The target is an ABM domain-containing protein from Rhodobacterales.

Target sequence: MEDTMSELSIFATIRPKPEHRADALAAIHSVLDATRAEPGCRRFELNVDAGADDALYLVETWQDDAALETHYAQDYIREVFAAYETWLTEPVQIVRMRREG

Starting antibody Fv, numbered sequentially along each chain: VH: QVQLVQSGGGVVQPRRSLRLSCAASGFTFSDYDMHWVRQAPGKGLEWVAVIRAKEGNTYYADSVKGRFTVSRDNSKNTLYLQMNSLRAEDTSVYYCARMYEYFSYPGSSEDYIDTWGQGTLVTVSS VL: QPVLTQPPSASGSPGQRVTISCSGSSSDLVLYFVNWYQQLPGTAPKLLIYSNNQRPSGVPDRFSGSKSGTSASLAISGLQSEDEAVYYCAAWEISEWSGPVFGGGTKLTVL

A model of the two together, with the target as the first chain:
């Protein structure tokens, strides 16, 4: 088993409309516990901009690509992505990374 | 039985307009996202446009953006594609298509087209 | 959006196994769900595989799909003459609001 070599890091940028920021924030909060309980989830952290920007950020670590694919197939995640089309100014920007250090 | 029956194709000159229709039956049309996909003669499939069921948002391929408009009339169970400023490269068989699950969204693990119309040929020729 | 590359043709004899590849040109497919469509001559496409490896009801289990981080494959075992068709992969990006990108298609000939 290659824990770190197959490991996947995700940085997601979520840009809500001003009138829907609270909705997006609440929806992400509602899935934190279920997401962290997924067997392949190693890190799932919701962050806000340290300054004044309204963006929301997810910092995630997954065991491998399959774990992330399983995550995106969860009904509770599908419901959040469906709501994003109403709440966000643009699609979630997702950066797939591999840990180098 | 789910059916998508298309009409409105034909031969048209460049820079002219044409409207395609797709009549739906056998399902609750207003609950489903609807797509247009085209296929140039002897070529592969190219996605063209989508209209969402929920809020009616529309999205287009770059090749048609600004020239084509997708719309729906839920009272008539009909999907439309208005094609303006037609070019020779728009010559294709145009398929209307239904998305799986009537509350689906793009990017889910179950995003796929499950039903296609029979196709209608649009030929743009001088 | 990725460009999906498929071999333009493939062939096999009845009873054999054939695979058809679909690879992304500029990014891997981890953030995508892949479908496969079968198009018989003169007809509309028909769904064959969804969500990388799932078969809809009525599709024989000799059709199978798989996806690695860089490419996807359709495998057809027990090849039959009625399998002669064009096969398209399509990829749906998980976060985008538009539609799929299609591969160029692979014409399968059964010899």
């Amino acid at each position: 088993m290659e824990d770190t070599m197959s490991e996947l890091s995700i940085f997601a940028t979520i840009r809500p409309k001003p009138e829907h920021r609270a909705d997006a924030l609440a929806a992400i909060h509602s899935v934190l516990d279920a997401t962290r309980a997924e067997p392949g989830c190693r890190r799932f952290e919701l962050n806000v901009d340290a300054g004044a920007d309204d963006a929301l950020y997810l910092v995630e670590t997954w065991q491998d690509d399959a774990a992330l694919e399983t995550h995106y197939a969860q009904d509770y995640i599908r419901e959040v992505f469906a709501a994003y089309e109403t709440w966000l100014t643009e699609p979630v920007q997702i950066v797939r990374m591999r840990r180098e250090g | 039985q789910v059916q998508l029956v298309q009409s409105g194709g034909g031969v048209v000159q460049p820079r002219r307009s044409l409207r395609l229709s797709c009549a739906a039956s056998g399902f609750t049309f207003s609950d489903y996202d609807m797509h247009w996909v085209r296929q140039a003669p002897g070529k592969g499939l190219e996605w063209v446009a989508v209209i969402r069921a929920k809020e009616g948002n529309t999205y287009y391929a770059d090749s048609v953006k600004g020239r084509f408009t997708v719309s729906r009339d839920n009272s008539k169970n009909t999907l439309y594609l208005q094609m303006n400023s037609l070019r020779a490269e728009d010559t294709s068989v145009y398929y209307c298509a239904r998305m799986y699950e009537y509350f689906s969204y793009p990017g889910s693990s179950e995003d796929y087209i499950d039903t296609w119309g029979q196709g209608t040929l649009v030929t743009v020729s001088s | 959006q990725p460009v999906l590359t498929q071999p333009p043709s493939a062939s096999g004899s009845p009873g054999q196994r054939v695979t058809i590849s679909c690879s992304g040109s500029s990014s891997d497919l981890v953030l995508y769900f892949v479908n496969w469509y079968q198009q018989l001559p003169g007809t509309a496409p028909k769904l064959l595989i969804y969500s990388n490896n799932q078969r809809p009801s009525g599709v024989p289990d000799r059709f199978s799909g798989s996806k690695s981080g860089t490419s996807a494959s359709l495998a057809i075992s027990g090849l039959q003459s009625e399998d002669e068709a064009v096969y398209y992969c399509a990829a749906w990006e998980i976060s985008e609001w538009s539609g799929p990108v299609f591969g160029g298609g692979t014409k399968l000939t059964v010899l």

All structures and binding effects here are computed estimates that await experimental confirmation.

## Variant 1

It would seem that changing heavy-chain arginine 52 to asparagine, heavy-chain glutamate 110 to glutamine and light-chain aspartate 28 to tyrosine left predicted affinity below that of the parent, the best design so far. The neutral replacements lost salt bridges to target Glu85, Arg78 and Arg96, respectively. Tyr28 rested against target Asp65 and Arg96, apparently too little compensation.

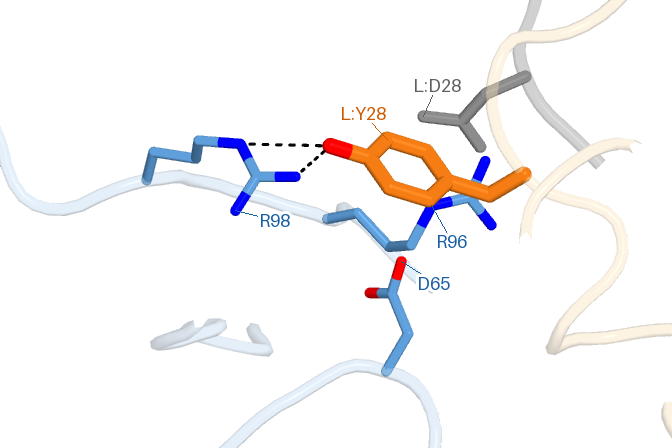
Light-chain aspartate 28 to tyrosine near target Asp65, Arg96 and Arg98, with the old side chain gray, the new orange and the target blue. Here and below, any dashes link polar atoms that lie close in one sampled model; some don't hold up in repeat predictions, and the text doesn't count them.

## Variant 2

With heavy-chain tyrosine 59 to lysine, heavy-chain serine 108 to threonine and light-chain valine 30 to glycine, modelled binding seemed far weaker. No reliable pose emerged. In the parent, Tyr59 hydrogen-bonded to target Glu85, and Val30 lay against target Asp65 and Arg96, packing that glycine probably could not supply.

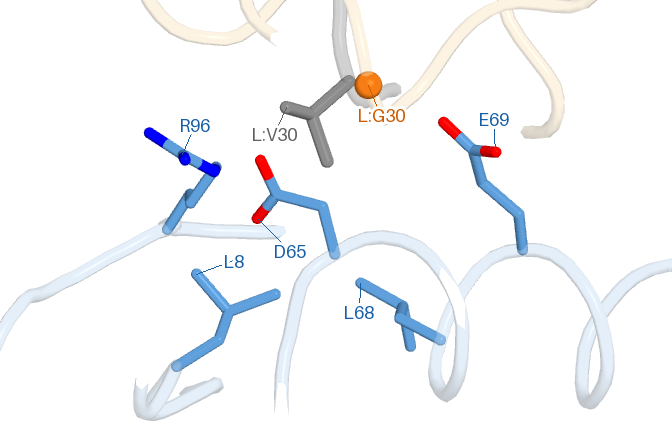
Light-chain valine 30 to glycine on the parent's pose, near target Leu8, Asp65, Leu68, Glu69 and Arg96.

## Variant 3

The computed effect of light-chain aspartate 28 to methionine, serine 95 to glutamate and tryptophan 97 to valine was much poorer binding. The antibody could not be placed with confidence. Valine was probably too small to replace tryptophan across target Glu85 and Leu88 through Pro91, and methionine had no charge to offer target Arg96.

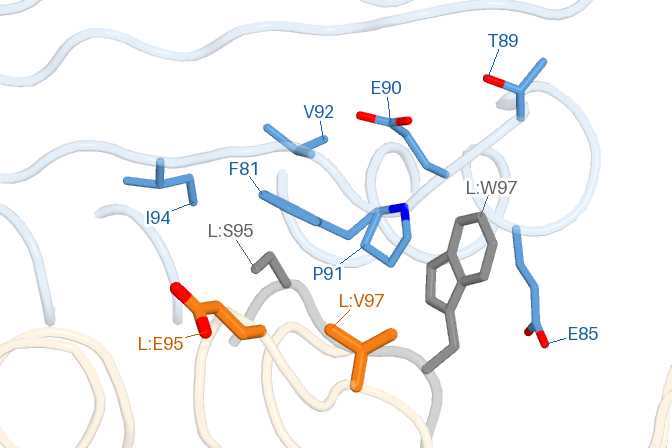
Light-chain tryptophan 97 to valine and serine 95 to glutamate on the parent's pose, near target Phe81, Glu85 and Pro91.

## Variant 4

Introduced together, heavy-chain asparagine 57 to phenylalanine, light-chain aspartate 28 to proline and light-chain glutamate 96 to tryptophan severely impaired predicted binding. The pose was uncertain. Of the replaced residues, only Asp28 had held a firm contact, so losing its salt bridge to target Arg96 may have contributed.

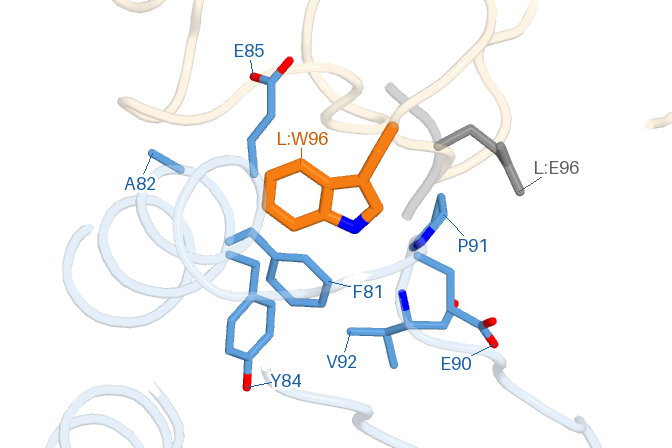
Light-chain glutamate 96 to tryptophan on the parent's pose, near target Phe81, Glu85 and Pro91.

## Variant 5

Incorporating light-chain leucine 31 to methionine, isoleucine 94 to valine and serine 95 to tyrosine was expected to reduce affinity. Met31 additionally reached target Leu68, and Tyr95 target Ile94. However, the shorter Val94 and light-chain Phe33 both lost hold of target Tyr72, suggesting that packing around this ring mattered more.

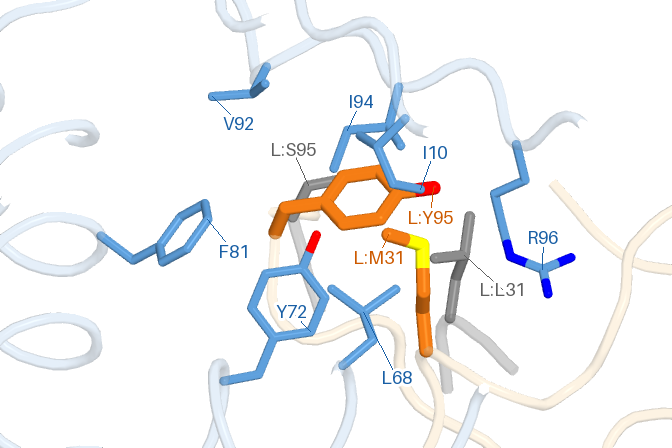
Light-chain leucine 31 to methionine and serine 95 to tyrosine near target Leu68, Tyr72, Phe81 and Ile94.

## Variant 6

What heavy-chain tyrosine 102 to proline, heavy-chain glycine 107 to glutamate and light-chain leucine 31 to isoleucine did to modelled binding was improve it. Position 102 gained a backbone hydrogen bond to target Arg78, perhaps because proline stiffened the loop. Glu107 made no lasting contact, and Ile31 kept leucine's partners. This variant became the parent.

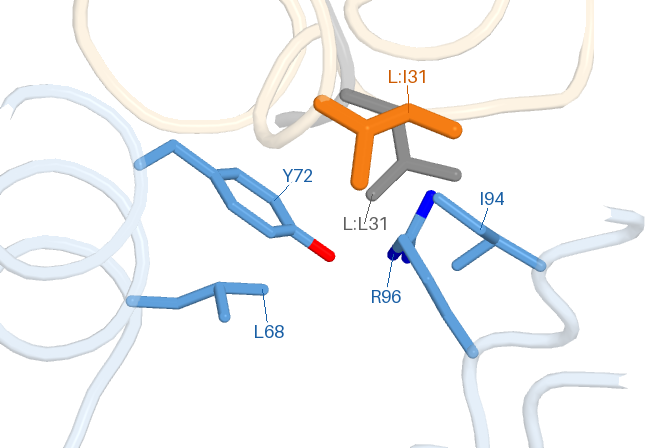
Light-chain leucine 31 to isoleucine near target Leu68, Tyr72, Ile94 and Arg96.

## Variant 7

Light-chain serine 27 to glycine and serine 95 to glycine appeared to lower predicted affinity. Ser27 had only grazed target Arg96, but Ser95 in this parent hydrogen-bonded to the backbone of target Val92. That bond disappeared, as did heavy-chain Pro102's bond to target Arg78, plausibly explaining the decline.

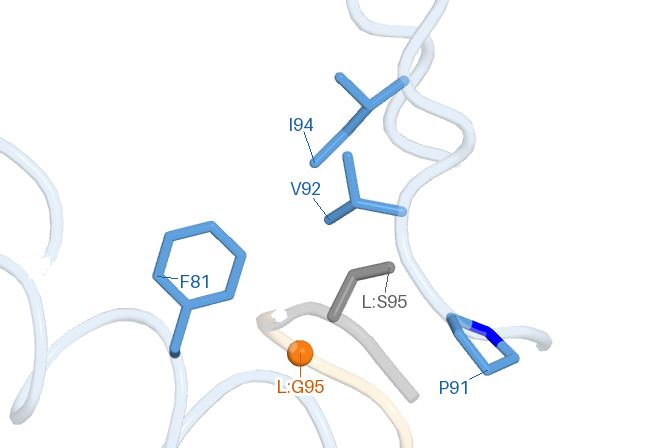
Light-chain serine 95 to glycine near target Phe81, Pro91, Val92 and Ile94.

## Variant 8

With heavy-chain glutamate 55 to glycine, heavy-chain proline 102 to tyrosine and light-chain serine 95 to glycine, computed binding seemed weaker. Their respective hydrogen bonds to target Thr86, Arg78 and Val92 vanished. Tyr102 bonded to target Asp75 instead, which apparently did not cover the loss.

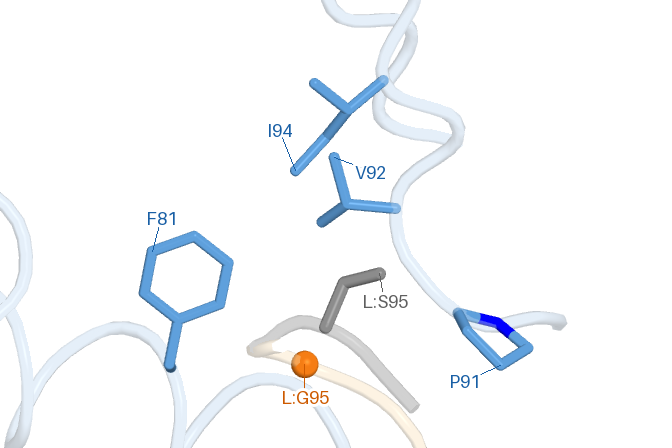
Light-chain serine 95 to glycine beside target Phe81, Pro91, Val92 and Ile94.

## Variant 9

The predicted effect of heavy-chain tyrosine 59 to isoleucine and light-chain isoleucine 31 to methionine was a large drop in binding. Lacking a hydroxyl, Ile59 lost the hydrogen bond to target Glu85, while Met31 lost contact with target Arg96. Heavy-chain Asp33 also came near target Glu85, a likely repulsion.

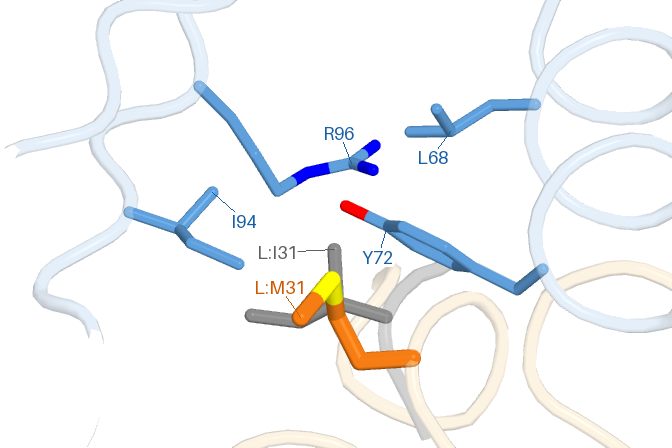
Light-chain isoleucine 31 to methionine near target Leu68, Tyr72, Ile94 and Arg96.

## Variant 10

Together, heavy-chain glutamate 55 to leucine, light-chain glutamate 96 to valine and light-chain tryptophan 97 to phenylalanine greatly impaired modelled binding. There was no dependable pose. Leucine could not reproduce Glu55's hydrogen bond to target Thr86, and the smaller ring may have covered less surface around target Pro91.

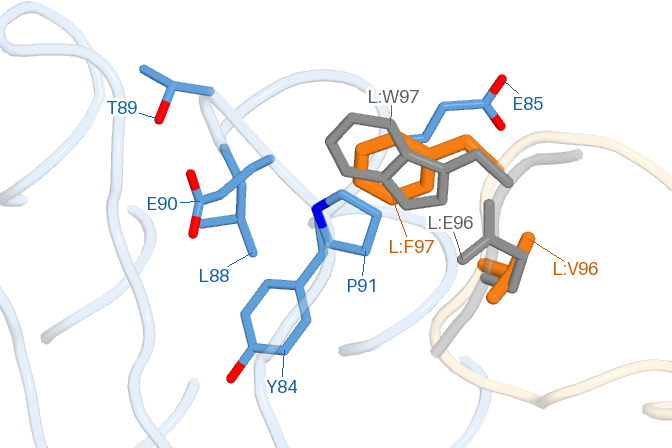
Light-chain tryptophan 97 to phenylalanine and glutamate 96 to valine on the parent's pose, near target Glu85, Leu88 and Pro91.

## Variant 11

Incorporating heavy-chain phenylalanine 103 to histidine, light-chain aspartate 28 to glycine and light-chain isoleucine 31 to leucine was predicted to cut affinity sharply. Gly28 gave up the salt bridge to target Arg96, and His103 lost phenylalanine's glancing contacts. Leu31 still met target Tyr72 and Arg96, making it a less likely cause.

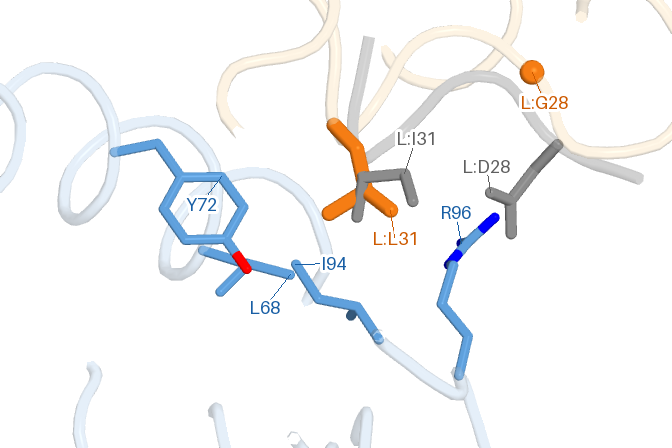
Light-chain isoleucine 31 to leucine and aspartate 28 to glycine near target Leu68, Tyr72, Ile94 and Arg96.

## Variant 12

What heavy-chain aspartate 33 to serine, heavy-chain asparagine 57 to arginine and light-chain isoleucine 31 to leucine did to computed binding was strengthen it. Asn57 had hydrogen-bonded to target Glu85; the longer arginine reached the backbones of both Glu85 and Leu88, despite the like charge of nearby target Lys17. Heavy-chain Glu55 traded its bond to target Thr86 for a salt bridge with that lysine. Ser33 made no lasting contact but may have eased repulsion, while Leu31 let go of target Arg96. All three substitutions were carried forward.

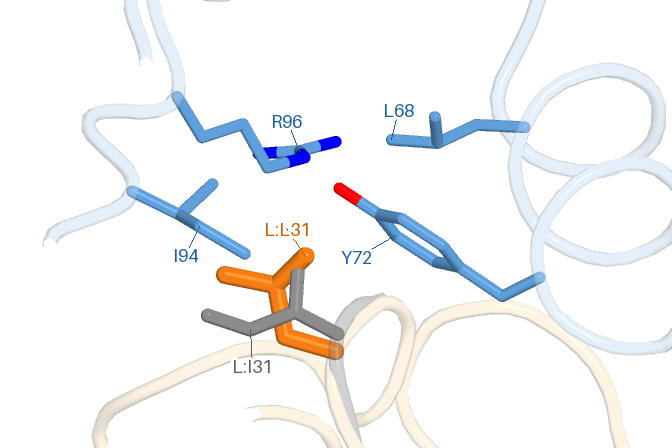
Light-chain isoleucine 31 to leucine near target Leu68, Tyr72, Ile94 and Arg96.

## Variant 13

It would seem that heavy-chain threonine 58 to lysine, heavy-chain glutamate 107 to proline and light-chain glutamate 96 to serine left predicted affinity far lower. Ser96 only brushed target Pro91, where glutamate had packed. The antibody shifted, possibly because proline reshaped its loop, and heavy-chain Lys54 and Glu55 lost their bonds to target Ala82 and Lys17.

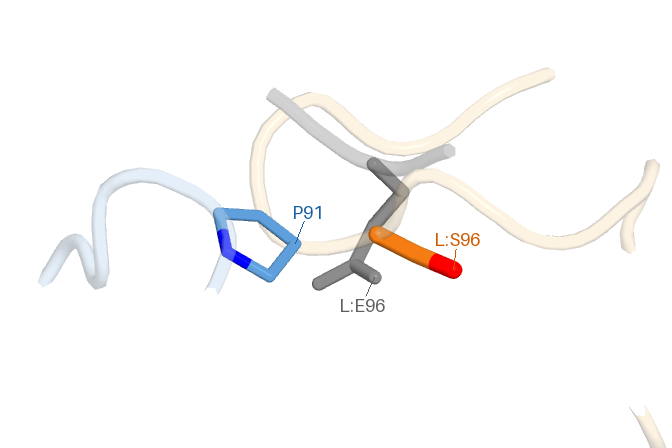
Light-chain glutamate 96 to serine near target Pro91.

## Variant 14

With heavy-chain glutamate 55 to tyrosine, heavy-chain arginine 57 to glycine and light-chain valine 30 to glycine, modelled binding seemed much weaker. No convincing pose was found. The substitutions presumably sacrificed the salt bridge to target Lys17, arginine's bonds to the target backbone and valine's packing against a target helix.

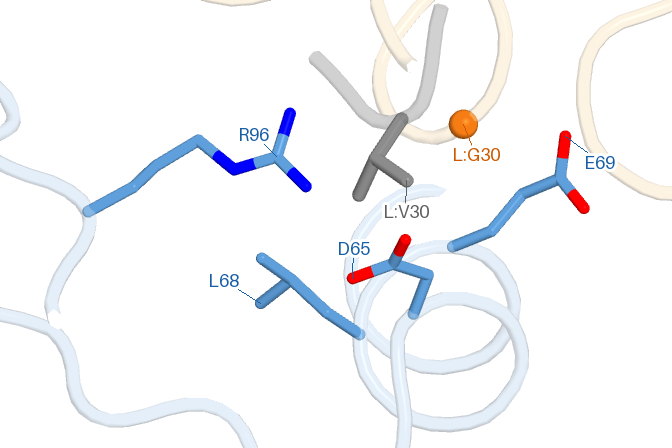
Light-chain valine 30 to glycine near target Asp65, Leu68, Glu69 and Arg96.

## Variant 15

The computed effect of light-chain phenylalanine 33 to proline and isoleucine 94 to glycine was a steep loss of binding. Both original side chains had pressed against target Tyr72. Stripping away that hydrophobic cover was a plausible cause, though the pose remained unresolved.

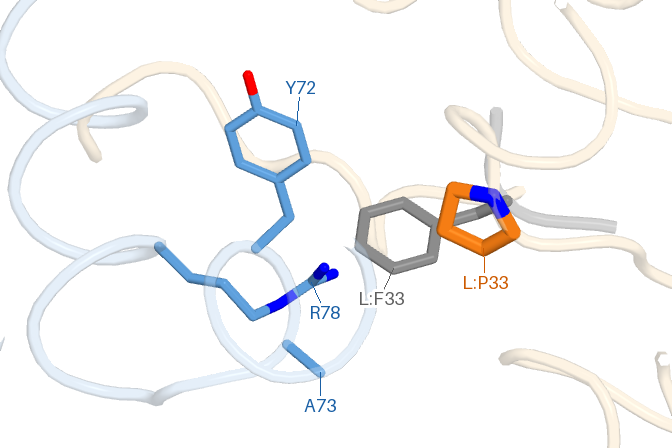
Light-chain phenylalanine 33 to proline on the parent's pose, near target Tyr72, Ala73 and Arg78.

## Variant 16

Introduced into the heavy chain, glutamate 101 to aspartate and tyrosine 105 to arginine improved predicted binding, and both were kept. The benefit looked indirect: position 101 still made no lasting contact, and position 105 exchanged packing against target Glu79 for a faint touch on Arg78. The loop may have settled differently, since heavy-chain Tyr100 and Pro102 gained hydrogen bonds to target Arg78 as heavy-chain Glu110 lost its salt bridge there. Heavy-chain Phe103 also settled against target Tyr72.

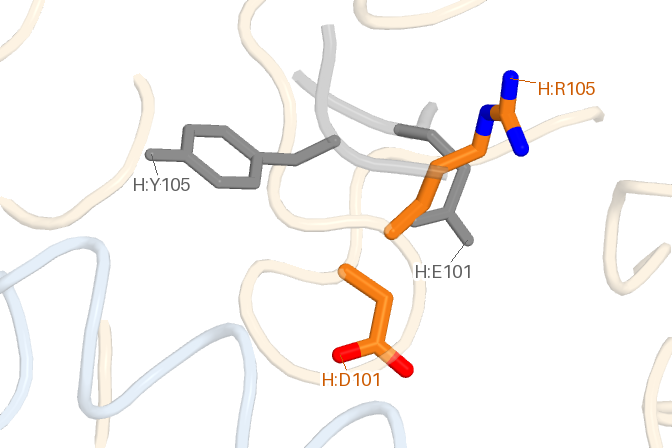
Heavy-chain tyrosine 105 to arginine and glutamate 101 to aspartate, with the parent laid onto the new pose and no target residue close enough to draw.

## What the predictions favored

Variant 16 was the best overall, with a confidently modelled interface and far better predicted binding than the start.

Its sequence: VH: QVQLVQSGGGVVQPRRSLRLSCAASGFTFSDYSMHWVRQAPGKGLEWVAVIRAKEGRTYYADSVKGRFTVSRDNSKNTLYLQMNSLRAEDTSVYYCARMYDPFSRPESSEDYIDTWGQGTLVTVSS VL: QPVLTQPPSASGSPGQRVTISCSGSSSDLVLYFVNWYQQLPGTAPKLLIYSNNQRPSGVPDRFSGSKSGTSASLAISGLQSEDEAVYYCAAWEISEWSGPVFGGGTKLTVL

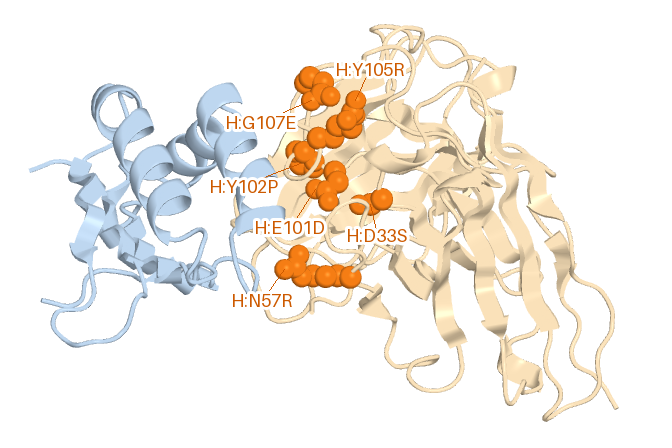
The whole complex, with the target pale blue, the antibody pale orange and side chains that differ from the start as orange spheres.

In the light chain, the predictions favored hydrophobic Phe33 and Ile94 against target Tyr72, the broad Trp97 ring beside target Pro91, and small, polar Ser95 at target Val92. Around target Arg96, they favored acidic Asp28, compact Val30 and a branched leucine or isoleucine at 31.

In the heavy chain, they favored basic Arg52, Lys54 and Arg57 around target Glu85, acidic Glu55 opposite target Lys17, and a Pro102-containing loop offering hydrogen bonds to target Arg78 alongside aromatic packing from Phe103.

They disfavored glycine at contact positions, neutralizing light-chain Asp28 or heavy-chain Glu55, shrinking light-chain Trp97 and replacing heavy-chain Tyr59. Because substitutions always came in groups, each preference remains an inference.